The starting design was a 74-residue minibinder against a type II toxin-antitoxin system death-on-curing family toxin from an unclassified Mesotoga (the sequence may be one domain of it).

Target: MKNYRSIEWLSEETVNWAIDLLAREHPNDPINIINNGPLCYVSGLCAVSEYYEDNVLMLAAVVIRSIIRGHPLYDGNKRLDMFLGETFLNKNGYKLNVDNDEIVEIAVRVADSNKNWERAEIYNWLLGCCIKSSRQEFEKR

Starting design: MKLDVDLGEIMLELFENGVDFKTALKILKGIAIILLNYAILDEEERKELIKQYIIVIKMEPNYNGNFKKKKIIN

The predicted pose of the binder on its target:
Amino acid sequence: MKNYRSIEWLSEETVNWAIDLLAREHPNDPINIINNGPLCYVSGLCAVSEYYEDNVLMLAAVVIRSIIRGHPLYDGNKRLDMFLGETFLNKNGYKLNVDNDEIVEIAVRVADSNKNWERAEIYNWLLGCCIKSSRQEFEKR
Amino acid sequence: MKLDVDLGEIMLELFENGVDFKTALKILKGIAIILLNYAILDEEERKELIKQYIIVIKMEPNYNGNFKKKKIIN
């Protein structure tokens, strides 16, 4: 019998919400989905949970890598992947403690095929910069 | 002992090249079946590939990828 603490997954609705939010915040940079595949994958991420030993930070690394490498949007993939990665972390009791300049640098490194940050490198970065937060404090509101 | 094949990474490469989700899963399933039946794998390599294959099967069913698309209005 497992100790109960369910992972909160990115649903299809959450992914659509994130895309819509990015489109509203950047009206001069149109969001255009060119391949649903990576979006389907990250919204079905529960299927890979056991493979990654239910490790929230590793699963967040999978989200980040899948969006930026899978390239679901014509433009805006770096913004989407980091936003979805952060959203997944926040839903599961973690907060990214980094500034925007570092987020952009990491997104560029993940996208760069010559410097090729894989899941393990992203995971190690998350270990260094995530802090735990109380999910229950947010739910009191 | 270390399996050279990573089906998840192959899937991301297929996505980057425009292959849709359903087609990517079919390709990965085919790759896994070929390797399980015809490749020379030690016990640990076989276990790892089976784990990856189970992921492909779990992703396959009843998954509705209904994501908003930007409409072009003329």
């Amino acid at each position: 019998m497992k100790n109960y603490r369910s992972i909160e997954w990115l649903s299809e609705e959450t992914v659509n919400w994130a895309i819509d939010l990015l489109a509203r915040e950047h009206p001069n940079d149109p969001i255009n989905i060119i391949n649903n595949g990576p979006l389907c994958y990250v919204s079905g991420l529960c299927a890979v949970s056991e493979y990654y030993e239910d490790n929230v930070l590793m699963l967040a690394a999978v989200v980040i890598r899948s969006i930026i490498r899978g390239h679901p949007l014509y433009d805006g993939n770096k913004r989407l992947d980091m936003f979805l990665g952060e959203t997944f972390l926040n839903k599961n009791g973690y907060k990214l403690n980094v500034d925007n300049d570092e987020i952009v640098e990491i997104a560029v490194r993940v996208a760069d095929s010559n410097k090729n940050w894989e899941r393990a490198e992203i995971y190690n970065w998350l270990l260094g910069c995530c802090i735990k937060s109380s999910r229950q404090e947010f739910e009191k509101r | 002992m270390k399996l050279d094949v990573d089906l998840g990474e192959i899937m991301l490469e297929l996505f980057e090249n425009g292959v849709d989700f359903k087609t990517a899963l079919k390709i990965l399933k085919g790759i896994a079946i070929i390797l399980l039946n015809y490749a020379i794998l030690d016990e640990e390599e076989r276990k790892e590939l089976i784990k990856q294959y189970i992921i492909v099967i779990k992703m396959e069913p009843n998954y509705n990828g209904n994501f908003k698309k930007k409409k072009i209005i003329n």

Binder helix 1 lay against the target's R65, S66 and R69 and reached its G37 and P38. Helix 2 met the target's C40 and Y41, helix 3 ran along V48 and Y51, and the following loop extended to E12, V15 and L39. All structures and effects on binding here were computed predictions, not measurements. Each mutant was built on and compared with the reference, meaning the best design up to that point.

E9Y replaced a helix 1 glutamate that formed salt bridges with the target's R65 and R119. With this replacement, predicted affinity fell sharply. The mutant could not be placed reliably on the target. Tyrosine is bulky and uncharged, and probably could not stand in for a carboxylate between two arginines.

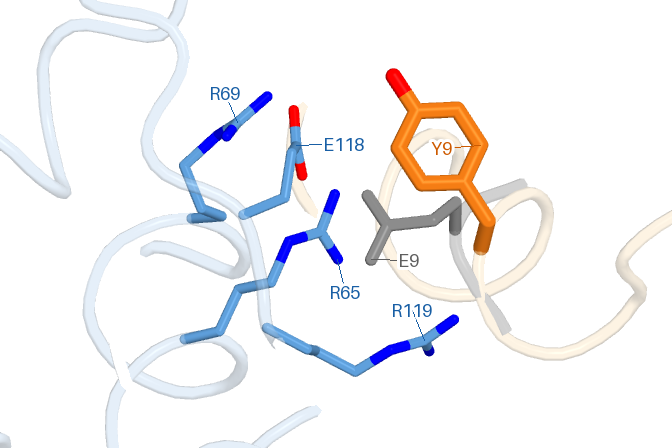
E9Y beside target R65, R69, E118 and R119, with the old side chain gray, the new one orange and target residues blue. Dashes in these pictures mark polar contacts in a single prediction; the description keeps to bonds found in a majority of the models.

E16K reversed the charge of a helix 1 residue paired with the target's R69. In terms of predicted binding, it was neither a gain nor a loss, and it was not kept. The lysine only grazed target R69, G70 and H71. Binder I54 and K58 gained packing on target Y51 while binder E48 lost its hydrogen bond there, so the missing salt bridge may have been unimportant or offset.

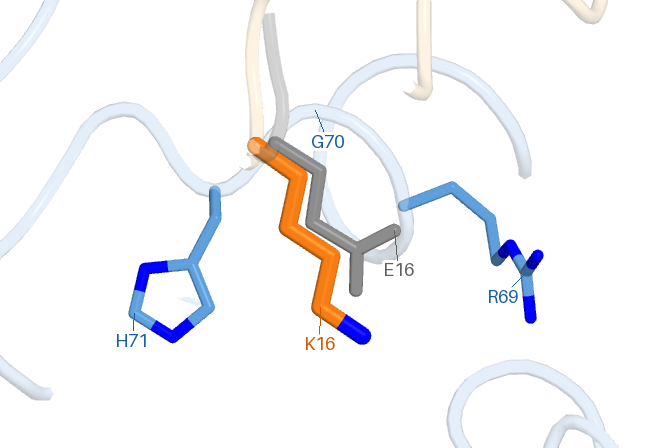
E16K with target R69, G70 and H71.

L12I/F15H/E16M changed three helix 1 residues. L12 had rested on the target's R65, S66 and R69, and E16 had paired with R69. F15 had covered target G37, P38 and G70 and hydrogen-bonded to the backbone at N35. The mutant was predicted to hold the target far less firmly, and its placement was uncertain. Lost nonpolar packing was a plausible cause, but no single replacement could be blamed.

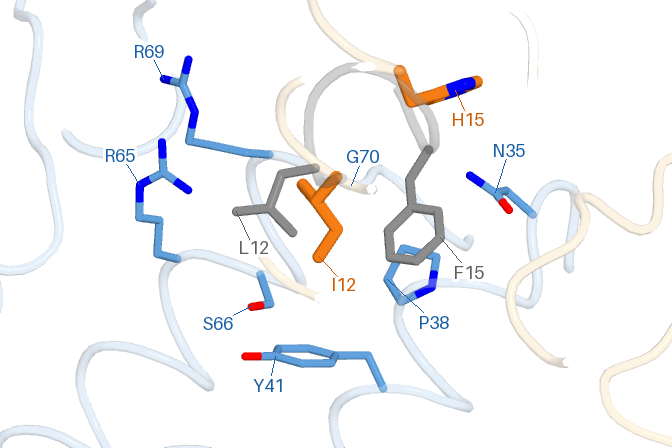
L12I and F15H with target N35, P38, Y41, R65, S66, R69 and G70.

F15S changed only the phenylalanine lying over the target's G37, P38 and G70. This mutant was predicted to bind much less strongly than the reference, and no dependable pose emerged. Glycine and proline offer a shallow surface suited to a broad nonpolar group, which a small polar serine probably left uncovered.

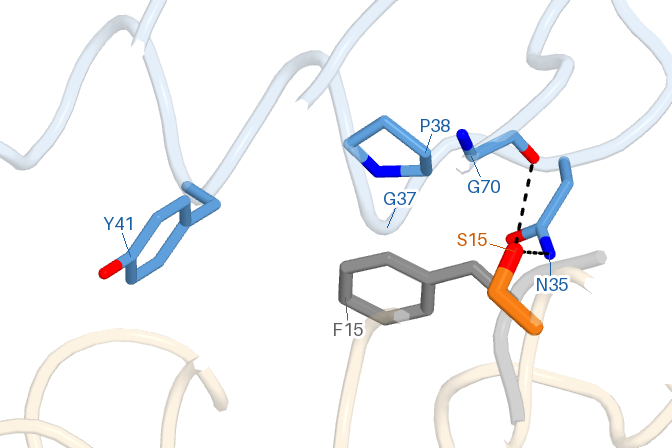
F15S with target N35, G37, P38, Y41 and G70.

F15M put a flexible nonpolar chain in place of the same ring. The binder was expected to bind about as strongly, and the reference stayed unchanged. However, it adopted a different pose, in which M15 made no consistent contact with the target. The tie therefore did not show that methionine could do the ring's job.

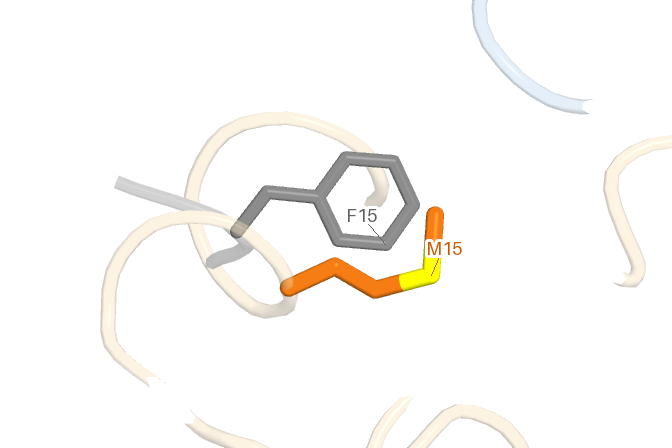
F15M, with the old binder laid onto the new pose and no target residue close enough to draw.

F15G removed that side chain from the glycine and proline patch altogether. Predicted affinity fell, and the pose was again uncertain. Lost packing and glycine's tendency to loosen helices may both have contributed, though the contacts did not explain why serine had fared worse.

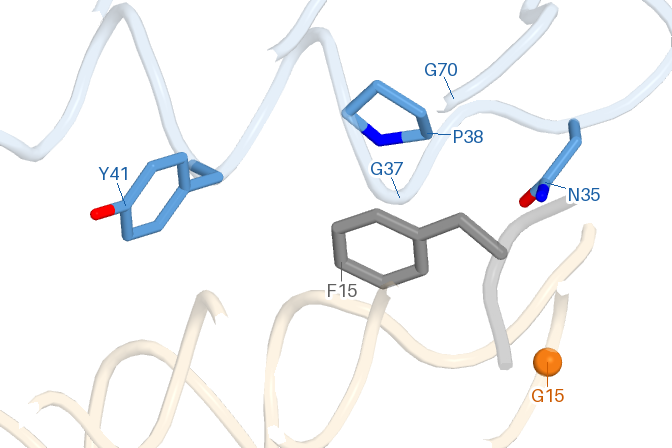
F15G with target N35, G37, P38, Y41 and G70.

D6E/V19S/K68F altered three binder loop residues. D6 had formed a salt bridge with the target's R119, V19 had a backbone hydrogen bond to N35, and K68 had brushed N16, D20 and I33. For predicted binding, this was a large step backward, with no trustworthy pose. A longer acid, a more polar loop or a ring beside polar target residues could each have been responsible.

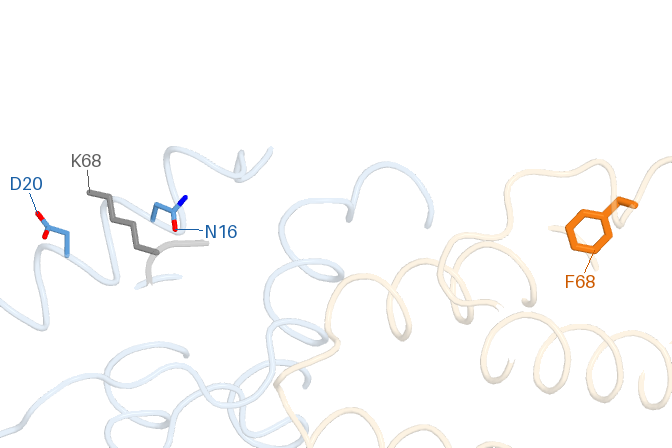
K68F near target N16 and D20, with the mutant laid onto the earlier design's pose.

E9W returned to the glutamate bridging the target's R65 and R119. With it, the modelled binder held the target far less firmly and had no reliable placement. As with tyrosine, a large ring apparently could not make up for the lost charge pairing.

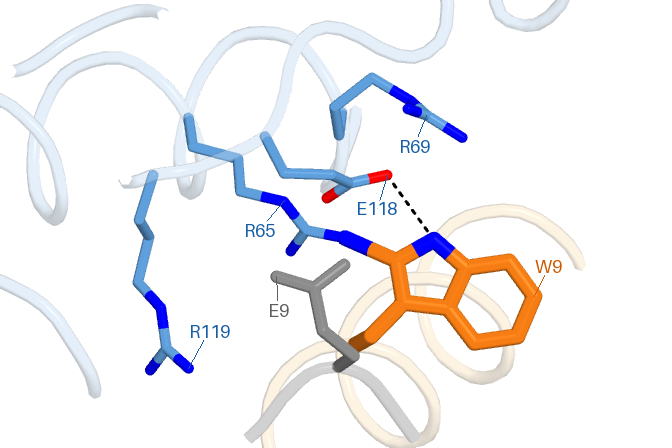
E9W with target R65, R69, E118 and R119.

E48K/I55L/Y63F involved helix 3 and the loop after it. E48 had hydrogen-bonded to the target's Y51, and I55 had touched V48 and Y51. Y63 had lain on C40, S43 and G44, with a hydrogen bond to the G44 backbone. The mutant was predicted to bind less strongly than the reference. In a shifted pose, K48 hardly reached target Y51, L55 kept only V48, and F63 sat on E12, L39, C40 and S43. Binder K51 gained a salt bridge to target E50, but helix 1 lost contacts with target N35, R69 and G70. The lost hydrogen bonds may have helped to fix the original orientation.

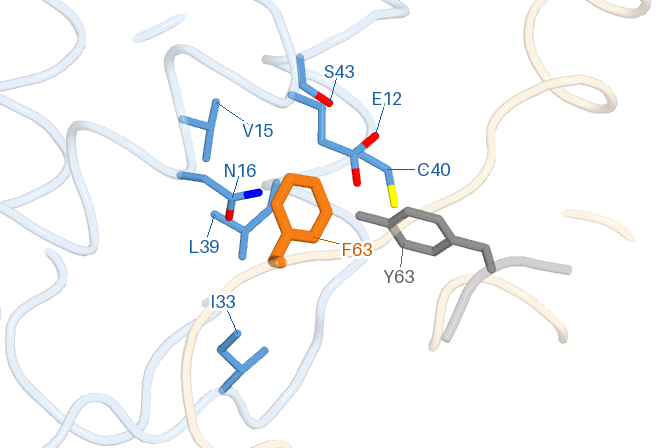
Y63F with target E12, V15, N16, I33, L39, C40 and S43, the old binder laid onto the new pose.

F15V/F21M/N66K replaced the ring over the target's G37, P38 and G70, a helix 2 ring on G37, C40 and Y41, and a loop asparagine with a backbone hydrogen bond to N16. So edited, the binder was expected to bind less strongly. V15 retained only target G37, M21 kept C40 and Y41, and K66 scarcely met E12. The pose shifted, parting binder D6 from target R119 and binder L12 from target S66 and R69. Giving up two rings probably reduced the packing, though the individual effects were not separated.

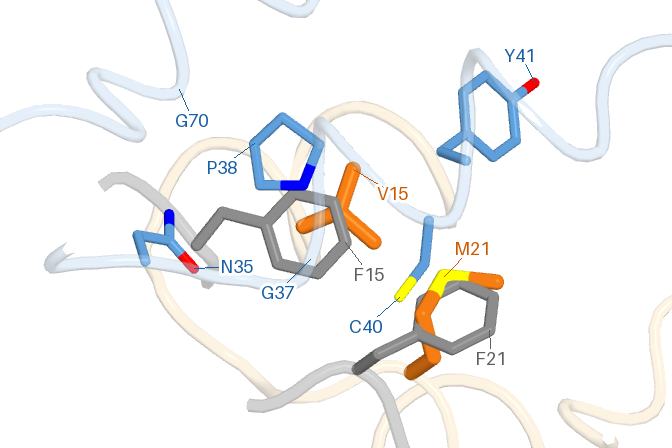
F15V and F21M with target N35, G37, P38, C40, Y41 and G70.

G8E/F21Y/F67I changed a helix 1 glycine with no lasting target contact, the ring on the target's G37, C40 and Y41, and a loop residue on E12, V15, N36, L39 and C40. Predicted affinity rose, and this mutant became the reference. E8 hydrogen-bonded to target Y41 and Y52 and formed a salt bridge with R119. Y21 kept the old ring's contacts, and I67 kept all but N36. Filling an unused position plausibly helped, even though binder E9 now lay near the like-charged target E118, but the gain belonged to the three replacements together.

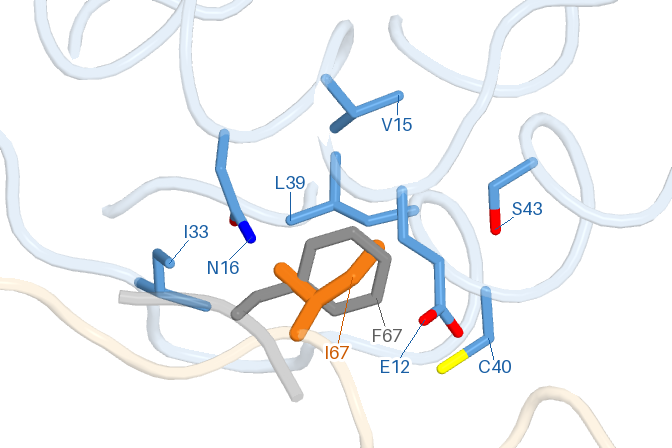
F67I with target E12, V15, N16, I33, L39, C40 and S43.

L12F enlarged the helix 1 leucine, which now lay on the target's S66 and R69. In terms of predicted binding, it was a step backward. The ring added packing on target Y41 and G70, and binder E16 paired with target R69, but binder D6 lost its salt bridge to target R119. The extra bulk may have disturbed the seating of the helix.

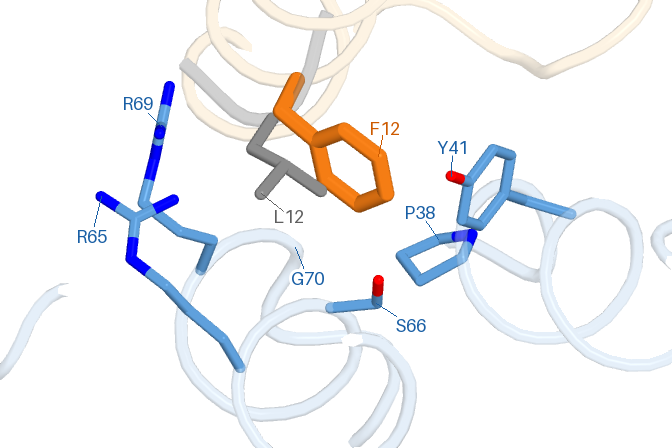
L12F with target P38, Y41, R65, S66, R69 and G70.

E8Q neutralized the glutamate that contacted the target's Y41, Y52 and R119. The mutant was predicted to hold the target about as firmly, and E8 was retained. Q8 kept only the hydrogen bond to target Y41, while binder E16 paired with target R69 and binder N62 reached target G44. The charge at position 8 thus seemed dispensable, or these other contacts compensated for it.

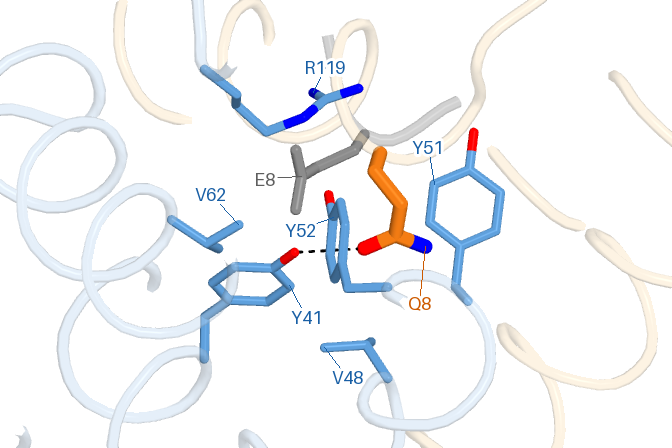
E8Q with target Y41, V48, Y51, Y52, V62 and R119.

M59L replaced a helix 3 methionine that, in the reference, packed only against the target's Y41. This mutant was predicted to bind more strongly and became the new reference. L59 touched both target Y41 and A47. The branched, less flexible leucine probably fitted this nonpolar spot more snugly.

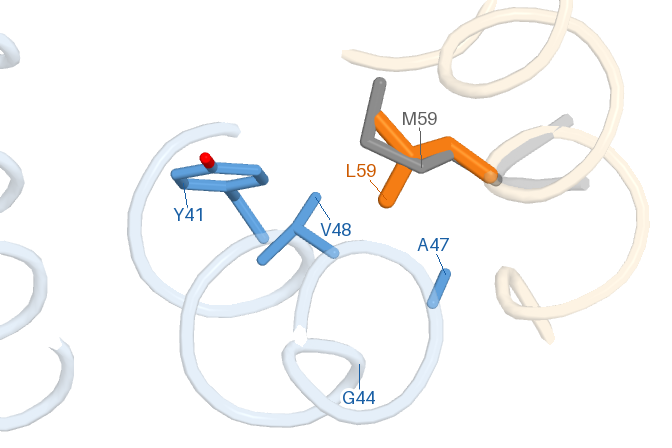
M59L with target Y41, G44, A47 and V48.

N74Q lengthened the binder's C-terminal residue, which only skimmed the target's P30. Binding was expected to stay about the same, and the replacement was not carried forward. Q74 had no persistent target contact, as might be expected at a chain end, and a new hydrogen bond from binder N66 to target E12 brought no evident benefit.

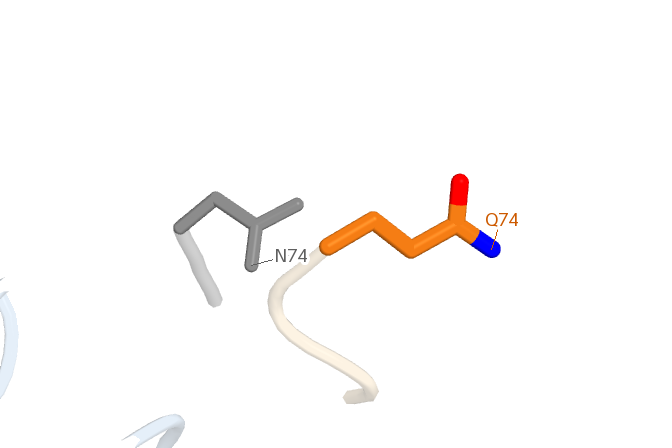
N74Q, with the old binder laid onto the new pose and no target residue close enough to draw.

E16K was tried again, now on a reference in which E16 had only a backbone hydrogen bond to the target's G70. Predicted affinity rose, and the replacement was kept. K16 preserved that bond and packed on target H71. Binder E8 gained a salt bridge to target R65, and binder L12 added packing on target R65 and G70. Unlike in the starting design, there was no salt bridge with target R69 to give up, which may explain the different outcome.

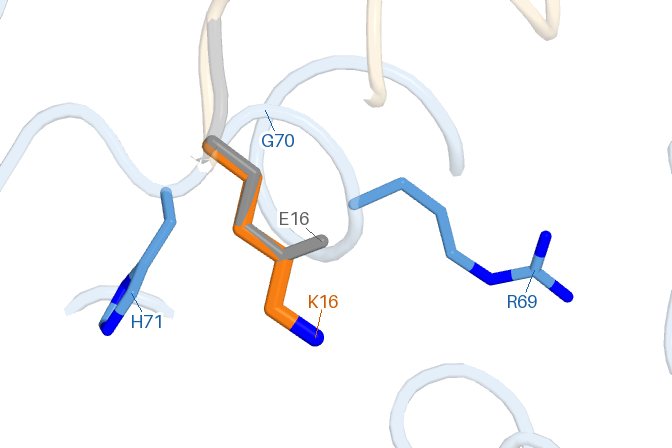
E16K in the later reference, with target R69, G70 and H71.

The best design overall was G8E/E16K/F21Y/M59L/F67I. It was predicted to bind far better than the starting design, and its interface was modelled with confidence.

Final design: MKLDVDLEEIMLELFKNGVDYKTALKILKGIAIILLNYAILDEEERKELIKQYIIVIKLEPNYNGNIKKKKIIN

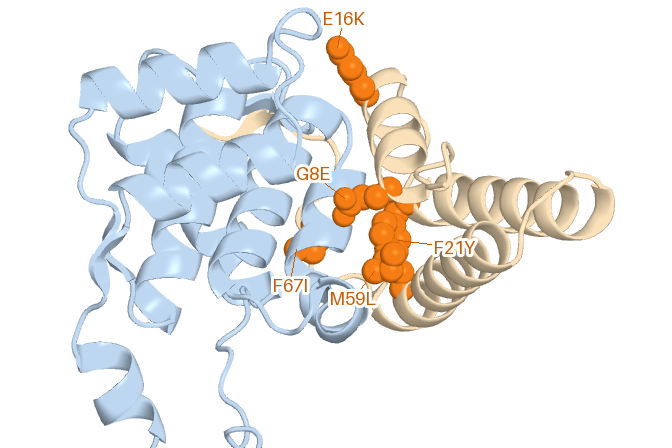
The whole final complex, with the target pale blue, the binder pale orange and the side chains that differ from the start as orange spheres.

Against this target, the predictions favored acidic binder residues facing the target's R65 and R119: glutamate at 9, supported by D6, with glutamate or glutamine at 8 reaching target Y41. They favored leucine at 12 against target S66 and R69, phenylalanine at 15 over target G37, P38 and G70, and leucine at 59 on target Y41 and A47. Lysine at 16, beside target H71, helped only in the later background.

With less direct support, they favored a ring at binder position 21 on target C40 and Y41, a nonpolar side chain at 67 on target V15 and L39, and keeping helix 3 against target Y51. The binder's tail also paired its backbone with the target strand from I31 to I33. The replacements to avoid were aromatic rings at binder positions 9 and 12 and small side chains at 15.